Biochemist: This site poses a mixed chemical problem. Acidic side chains sit in loops beside a strand surface that offers prolines, an aromatic ring, a methionine and an arginine. A binder needs positive charge in some places and flat, greasy surface in others, without putting either where the other belongs. The target is the Lj965 prophage protein, possibly one domain of it, and the binder is an antibody Fv.

Target sequence: MRLKDSDLITVYLREPMNTQDDEGYSICGWGDPQPIRMNVQSAGGTVNAQLYGKDIKYIKTCKYQGDLLAEGHGEGFGVCLKVSSSSDPDYKITAIQEFSTHKNVTLERIKRDEQND

Starting design, VH then VL: VH: QVQLVQSGAEVKKPGSSVKVSCKASGGTFSDYAFSWVRQAPGQGLEWMGGIYPKYDFANYAQKFQGRVTITADESTSTAYMELSSLRSEDTAVYYCARGDGDNFIGGLQYWGRGTLVTVSS VL: DIQMTQSPSTLSASVGDRVTITCRASEGIYIFLAWYQQKPGKAPKLLIYKATTLQSGVPSRFSGSRSGTEFTLTISSLQPDDFATYYCQQKGGGRLTFGGGTKVEIK

Structure prediction before any mutation:
Amino acid sequence: MRLKDSDLITVYLREPMNTQDDEGYSICGWGDPQPIRMNVQSAGGTVNAQLYGKDIKYIKTCKYQGDLLAEGHGEGFGVCLKVSSSSDPDYKITAIQEFSTHKNVTLERIKRDEQND
Amino acid sequence: QVQLVQSGAEVKKPGSSVKVSCKASGGTFSDYAFSWVRQAPGQGLEWMGGIYPKYDFANYAQKFQGRVTITADESTSTAYMELSSLRSEDTAVYYCARGDGDNFIGGLQYWGRGTLVTVSS
Amino acid sequence: DIQMTQSPSTLSASVGDRVTITCRASEGIYIFLAWYQQKPGKAPKLLIYKATTLQSGVPSRFSGSRSGTEFTLTISSLQPDDFATYYCQQKGGGRLTFGGGTKVEIK
Repeated sequence: MRLKDSDLITVYLREPMNTQDDEGYSICGWGDPQPIRMNVQSAGGTVNAQLYGKDIKYIKTCKYQGDLLAEGHGEGFGVCLKVSSSSDPDYKITAIQEFSTHKNVTLERIKRDEQND
Repeated sequence: QVQLVQSGAEVKKPGSSVKVSCKASGGTFSDYAFSWVRQAPGQGLEWMGGIYPKYDFANYAQKFQGRVTITADESTSTAYMELSSLRSEDTAVYYCARGDGDNFIGGLQYWGRGTLVTVSS
Repeated sequence: DIQMTQSPSTLSASVGDRVTITCRASEGIYIFLAWYQQKPGKAPKLLIYKATTLQSGVPSRFSGSRSGTEFTLTISSLQPDDFATYYCQQKGGGRLTFGGGTKVEIK
């Protein structure tokens, strides 16, 4: 399977980083943006509806053909999808599945109400 | 076949700026990412920043944030690095280097010859 | 920025010796590490990328390995052409960093 360039968009990958504020407290930060190209679709279909229920609206199912993400490397990374590359990411990678010609990458929207701080 | 041709040596005074060019040949310019790396006399390699012309996007090393600007001109296949507020410790050879694609995971495969910038106090 | 601790800074060796150079990353960088060779007055030359992949045209006596955040360049039998300075370089978080370098000198 070969992804057509017209079906791809540029998104910005952000590695999670531990850092400290001026008072020495640990804070979760994000690394520098890395542009990547993916096919990004809203989740749909019966299987995803069973898996995510009403949360399906917060899920993106992506296809990726590159070397920056792999099973075991990229889960937990942030993605700037609807926000600028310098903003905190609005999505997080929760799954990567490798196939012979591409990778399926699952994005979940980061819900600010659930952060509680 | 890939060549990175850099502009010539420069002598600069402290407090001024320098802009070094890197003209690339071989392949489509916007398919590749470009880095700027400097080396002071007798010292190691120091990454300054890089640019992804396809995405109109640049990253900078933390040390140079605020003093360096990296740009690209696709119509001339040329990358530029401008370093401002020059100091004597900025005396170095400045290299441009190209990845093997639109990122750097394959390393910096092709290098220019370097541009000597001398900052005399 | 991720710090790369490269050791040793200088290494004296004879032709035929097995030479090992080490870089350790301050954070996880997966396999995104490259090794370069540099001779005086010349630009660096890429030897290895993705920790273990040999660049085209590089002799097979060069090899790379990874254990967690520790990366090794090995020259199995040092040749006269191998006396040079070697640098590791990581790519993580969109920024690159080089190790401090290892000068391999004639004993």

Residues are numbered sequentially along each chain. What supports the answers you'll give?

Structural biologist: Only modelling. The structures are computed, and so is every effect on binding I describe; none of it was measured at the bench. In the starting model, VH lays Y52, Y55, F57 and N59 of CDR-H2 over the target's T10, Y12 and P33 to R37, while I105 of CDR-H3 meets D67 and L68. VL brings Y30 and F32 to H73, K50 to D67, K91 to Q34, and R95 to D32.

Biochemist: Start with VH K54W, in CDR-H2. K54 only grazes the target's D5. Will K54W let the binder engage the target more strongly?

Structural biologist: No, much less strongly, by prediction. The starting design remains the reference. The model finds no dependable placement for W54, so there are no new contacts to read. Perhaps a bulky, neutral ring suits this spot poorly, but the slight contact K54 made doesn't explain so large a loss.

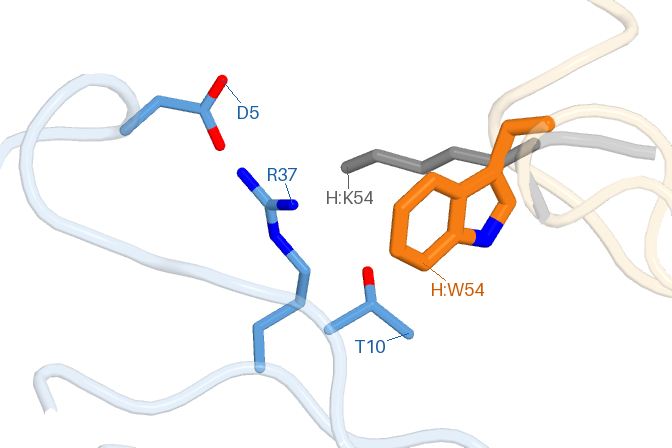
VH K54W, with the old side chain in gray, the new one in orange and target residues D5, T10 and R37 in blue, the variant laid onto the earlier design's pose. Dashes in these pictures mark polar contacts in a single prediction; the text goes by what most predictions agree on, which may be fewer bonds.

Biochemist: Now VL K50L, in CDR-L2. K50 packs against the target's D67 and forms a salt bridge with it. Would the K50L variant outcompete the reference for the target?

Structural biologist: No, plausibly it would lose; the predicted drop is clear, and K50 stays. The pose of L50 can't be trusted in detail. A likely reason is charge: leucine can't form a salt bridge with D67.

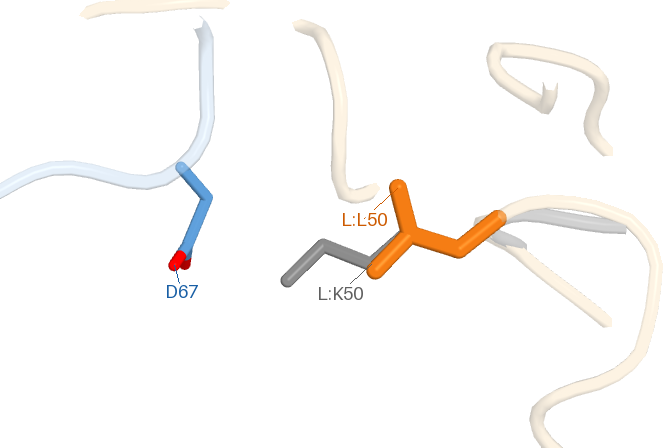
VL K50L beside target residue D67.

Biochemist: I'm working through a panel of designs and would value your view on VH Y52L. Y52 is in CDR-H2, where it hydrogen-bonds to the target's Q34 and packs on P35. Does the mutation make the binder stick better?

Structural biologist: No, it is predicted to make binding much worse, so Y52 is retained. The model doesn't settle on a reliable position for L52. Leucine is greasy enough to sit near a proline, but it has neither an aromatic ring nor a polar group to offer Q34, which may be the cost.

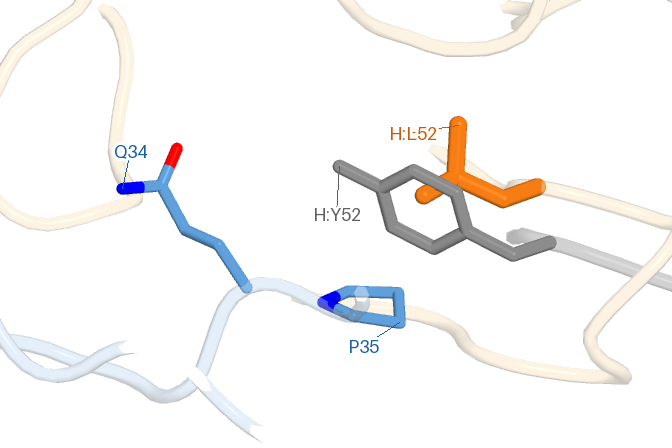
VH Y52L beside target residues Q34 and P35.

Biochemist: Next is VH Y55W, also in CDR-H2. Y55 packs on the target's T10, P35 and R37. Will the larger ring let the binder engage the target more strongly?

Structural biologist: No, far less strongly, according to the prediction, and the reference is unchanged. W55 has no well-defined pose, so its contacts can't be compared with tyrosine's. Tryptophan keeps the aromatic character but is bulkier and lacks the hydroxyl; either difference might matter.

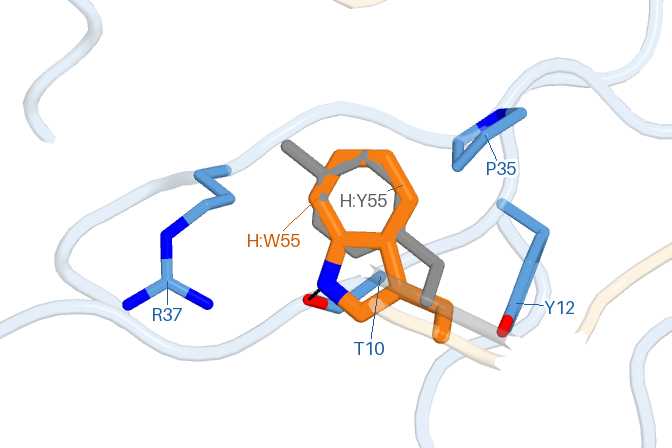
VH Y55W beside target residues T10, Y12, P35 and R37.

Biochemist: Turn to CDR-L3 and VL G92R. G92 has no side chain and just brushes the target's E15. Would the G92R variant outcompete the reference?

Structural biologist: Yes, plausibly it would, and by a large predicted margin. This candidate becomes the reference, so R92 is carried forward. R92 packs on E15 and M17, forms a salt bridge with E15, and uses its side chain to hydrogen-bond to the backbone of P16. Elsewhere, VH K54 gains a salt bridge with D5, and VH N103 packs on L68. The likely reason is a positive charge placed beside an acid that glycine could not engage.

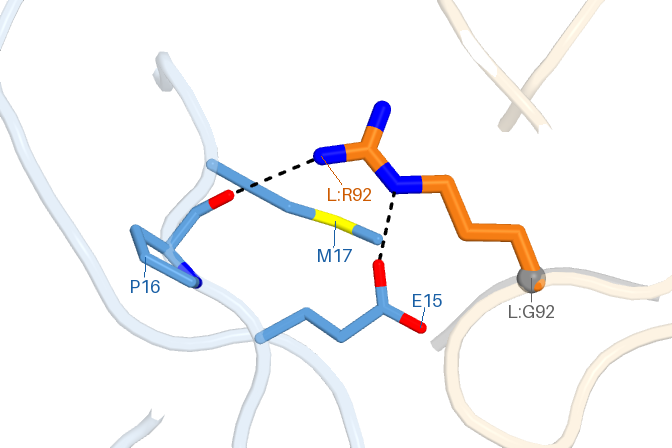
VL G92R beside target residues E15, P16 and M17.

Biochemist: With R92 in place, K54 has different surroundings: a salt bridge with the target's D5, but also the like charge of R37 close by. In this context, does VH K54W make the binder stick better?

Structural biologist: No, binding is again predicted to be much worse, and K54 stays. W54 still lacks a credible placement. Tryptophan would remove the repulsion from R37, but it would also give up the attraction to D5. That loss may contribute here, though it can't account for the similar result in the starting design, where the bridge was absent.

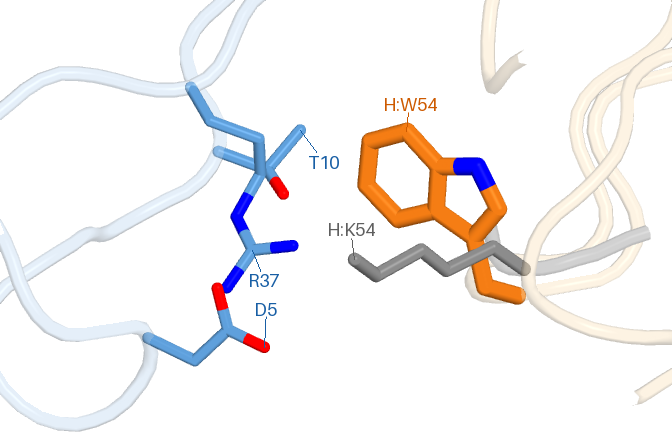
VH K54W in the design carrying VL R92, beside target residues D5, T10 and R37.

Biochemist: Beside R92 is VL G93. Its backbone hydrogen-bonds to the target's E15. Will G93Q let the binder engage the target more strongly?

Structural biologist: No, less strongly, the model predicts, so G93 remains in the reference. Q93 keeps the backbone hydrogen bond and adds packing on E15 and G31. On contacts alone it looks like a gain, so they don't explain the result.

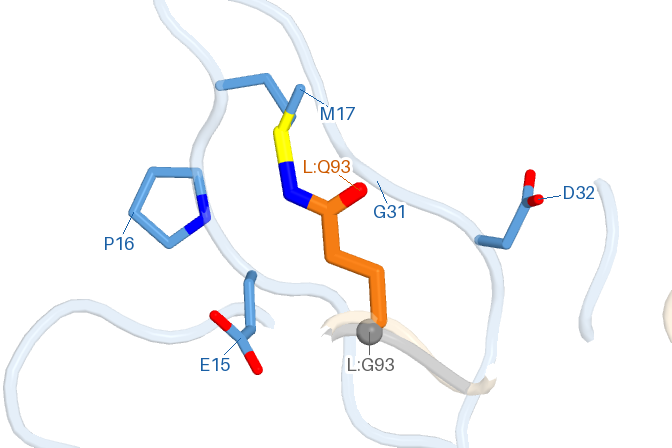
VL G93Q beside target residues E15, P16, M17, G31 and D32.

Biochemist: One step along is VL G94N. G94 lies near the target's P33 and Q34 without making much of either. Would the G94N variant outcompete the reference?

Structural biologist: Plausibly not; the two are predicted to be evenly matched, and the reference keeps G94. The N94 side chain hydrogen-bonds to the backbone of P33. Meanwhile VH loses three contacts: Y52 with P35, the K54 salt bridge with D5, and F57 with Y12. The new polar contact may simply be offset by those losses.

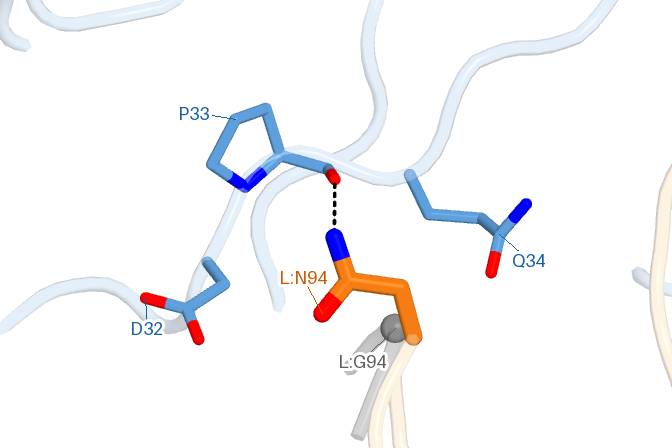
VL G94N beside target residues D32, P33 and Q34.

Biochemist: Back to position 93, where glycine contributes its backbone hydrogen bond to E15. The candidate is VL G93Y. Does it make the binder stick better?

Structural biologist: Yes, it is predicted to improve binding, plainly though not dramatically. Y93 joins R92 in the new reference. The hydrogen bond to E15 survives, a second backbone-to-backbone bond forms with D32, and the side chain packs on E15, M17 and G31. VH N59 also packs on D32. There are costs: K54 loses its bridge to D5, Y55 its packing on R37, and R92 its packing on E15. The broad aromatic surface Y93 offers M17 and its neighbors probably outweighs them.

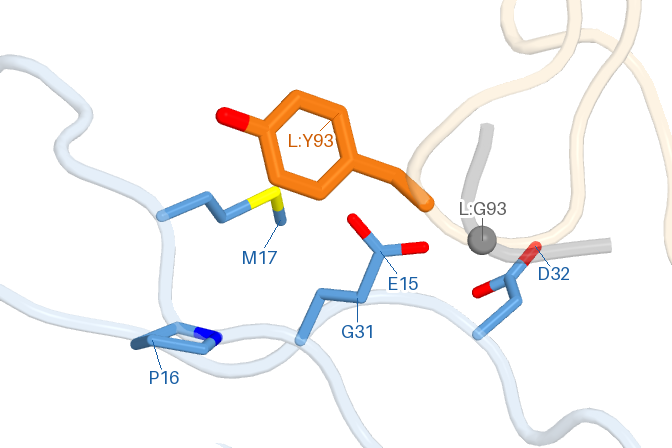
VL G93Y beside target residues E15, P16, M17, G31 and D32.

Biochemist: Then test that residue with VL Y93P. Y93 has two backbone hydrogen bonds, to E15 and D32, and packs on E15, M17 and G31. Will proline let the binder engage the target more strongly?

Structural biologist: No, far less strongly, by prediction, so Y93 stays. P93 packs on L13, E15 and Q34 instead, and both backbone hydrogen bonds are gone. VH Y55 regains R37, and the backbone of VL G94 hydrogen-bonds to Q34, yet neither appears to compensate. Proline's ring limits its backbone's ability to hydrogen-bond, a likely handicap here.

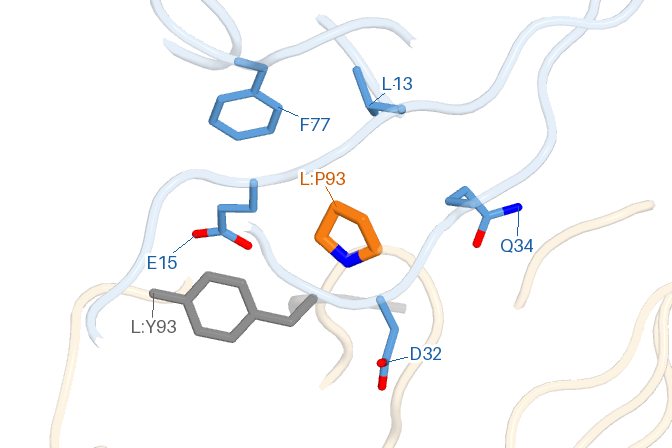
VL Y93P beside target residues L13, E15, D32, Q34 and F77, with the old binder laid onto the new pose.

Biochemist: What about a long, positively charged side chain at the same place, VL Y93K? The tyrosine's contacts are as you described. Would the Y93K variant outcompete the reference?

Structural biologist: No, plausibly it would lose, with a clear predicted drop, and Y93 is kept. K93 retains the backbone hydrogen bond to E15 and packs on E15 and M17, but it misses G31 and the bond to D32. VH F57 also loses Y12 and P35. Lysine's charge might suit E15, but it lacks tyrosine's aromatic surface, which may be what counts.

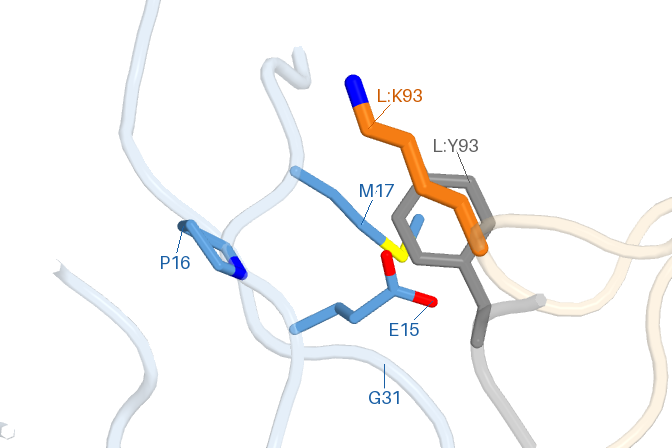
VL Y93K beside target residues E15, P16, M17 and G31.

Biochemist: Move to CDR-L1 and VL Y30L. Y30 packs on the target's H73. Does leucine make the binder stick better?

Structural biologist: No, it is predicted to make binding much worse, and the reference holds. L30 can't be placed with confidence, so the model doesn't show what replaces the H73 contact. Leucine is still hydrophobic but has no aromatic ring to set against the histidine, one possible reason.

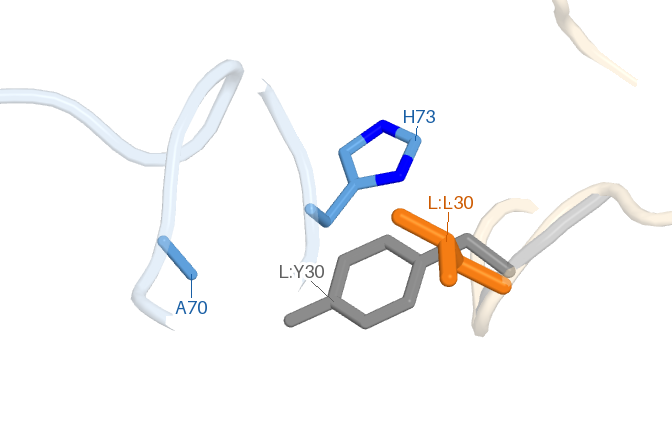
VL Y30L beside target residues A70 and H73, the variant laid onto the earlier design's pose.

Biochemist: Position 50 again, this time VL K50H. K50 still packs on D67 and pairs with its charge. Will histidine let the binder engage the target more strongly?

Structural biologist: No, much less strongly, the prediction says, so K50 stays. H50 has no pose worth interpreting. Histidine is shorter than lysine and mostly uncharged at neutral pH, so it is a less dependable partner for D67. Loss of a steady positive charge would fit the leucine result too.

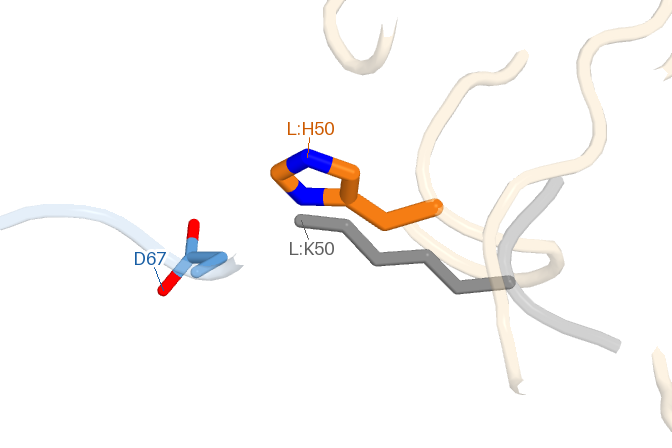
VL K50H beside target residue D67.

Biochemist: Now a subtle one, VH Y55F, which removes only a hydroxyl. In the reference, Y55 hydrogen-bonds to the target's T10 and packs on T10 and P35. Would the Y55F variant outcompete it?

Structural biologist: No, plausibly it would lose; the expected drop is clear but not extreme, and Y55 remains. F55 packs on T10, P35 and R37, but the hydrogen bond to T10 disappears, and VH N59 no longer packs on D32. Since the ring is retained, the missing hydroxyl is the likely cause.

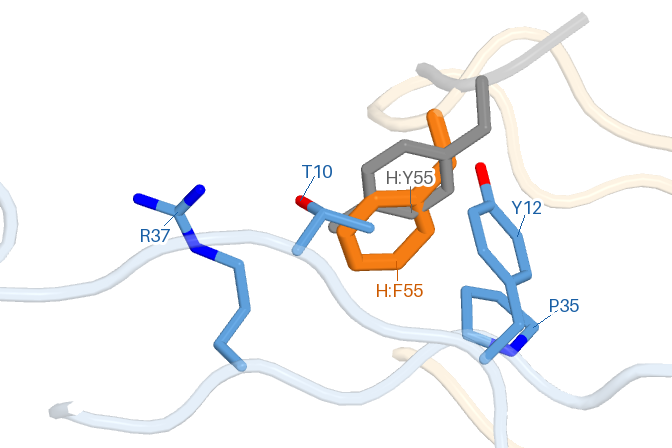
VH Y55F beside target residues T10, Y12, P35 and R37.

Biochemist: And VH Y55D, which trades the same tyrosine for a small acid near R37. Does it make the binder stick better?

Structural biologist: No, binding is predicted to be far worse, and the reference is unchanged. D55 packs only on T10. N59 loses both its packing on D32 and its side-chain hydrogen bond to the backbone of P33. Aspartate has no aromatic surface for P35, and the nearby arginine evidently doesn't make up for that in the model.

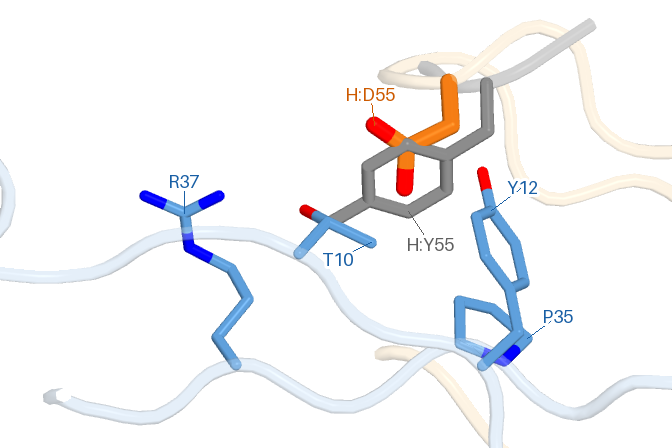
VH Y55D beside target residues T10, Y12, P35 and R37.

Biochemist: Return to VL R92, which holds a salt bridge with the target's E15. Will R92K let the binder engage the target more strongly?

Structural biologist: No, about as strongly, by prediction, so the reference keeps R92. K92 also forms the salt bridge and packs on E15. Both side chains are long and positively charged, which probably explains why they are interchangeable here.

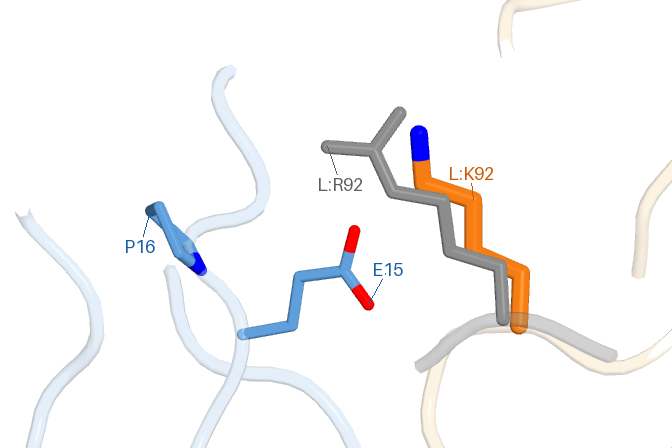
VL R92K beside target residues E15 and P16.

Biochemist: Then keep much of the length but drop the charge, with VL R92Q. Would that variant outcompete the reference?

Structural biologist: No, plausibly it would lose, and by a wide predicted margin; R92 stays. Q92 scarcely meets E15, and the whole binding pose shifts. VH Y55 now reaches S85, F57 reaches D32 and I105 reaches Q34, while Y52 loses P35 and Y55 loses T10. Glutamine can't form a salt bridge, a likely cause, though the shift makes it hard to separate from the other changes.

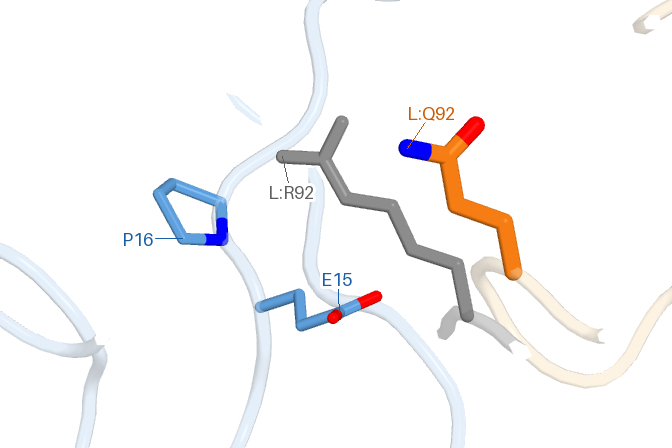
VL R92Q beside target residues E15 and P16.

Biochemist: So which design stands as the overall best?

Structural biologist: The one carrying two mutations from the start, VL G92R/G93Y. It is predicted to bind far better than the starting design, and its modelled interface is confident.

Final design, VH then VL: VH: QVQLVQSGAEVKKPGSSVKVSCKASGGTFSDYAFSWVRQAPGQGLEWMGGIYPKYDFANYAQKFQGRVTITADESTSTAYMELSSLRSEDTAVYYCARGDGDNFIGGLQYWGRGTLVTVSS VL: DIQMTQSPSTLSASVGDRVTITCRASEGIYIFLAWYQQKPGKAPKLLIYKATTLQSGVPSRFSGSRSGTEFTLTISSLQPDDFATYYCQQKRYGRLTFGGGTKVEIK

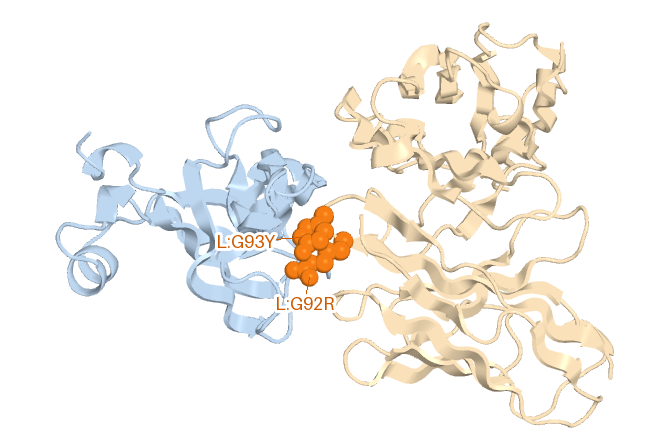
The whole final complex, with the target in pale blue, the binder in pale orange and the side chains that differ from the start as orange spheres.

Biochemist: What does this target want from a binder?

Structural biologist: The predictions favor positive charge facing its acids. At VL 92, arginine or lysine serves against E15, while glycine and neutral glutamine fare much worse. At VL 50, lysine suits D67; leucine and histidine don't. At VL 93, they favor tyrosine, which packs on M17 and G31 while its backbone bonds to E15 and D32. Glycine is acceptable there, glutamine and lysine are weaker choices, and proline is one to avoid.

Biochemist: And on the VH side?

Structural biologist: Tyrosine at 55, where both the ring and the hydroxyl seem to matter: phenylalanine costs something, and aspartate or tryptophan much more. Keep tyrosine at VH 52 near P35 and at VL 30 near H73, though leucine is the only alternative tried at either. Avoid tryptophan at VH 54, for reasons the contacts leave unclear. VL 94 looks tolerant, since asparagine matches glycine. VH F57, N59 and I105, and VL F32, K91 and R95, also carry contacts in the final model, but no substitutions there were tested, so their importance is still an inference.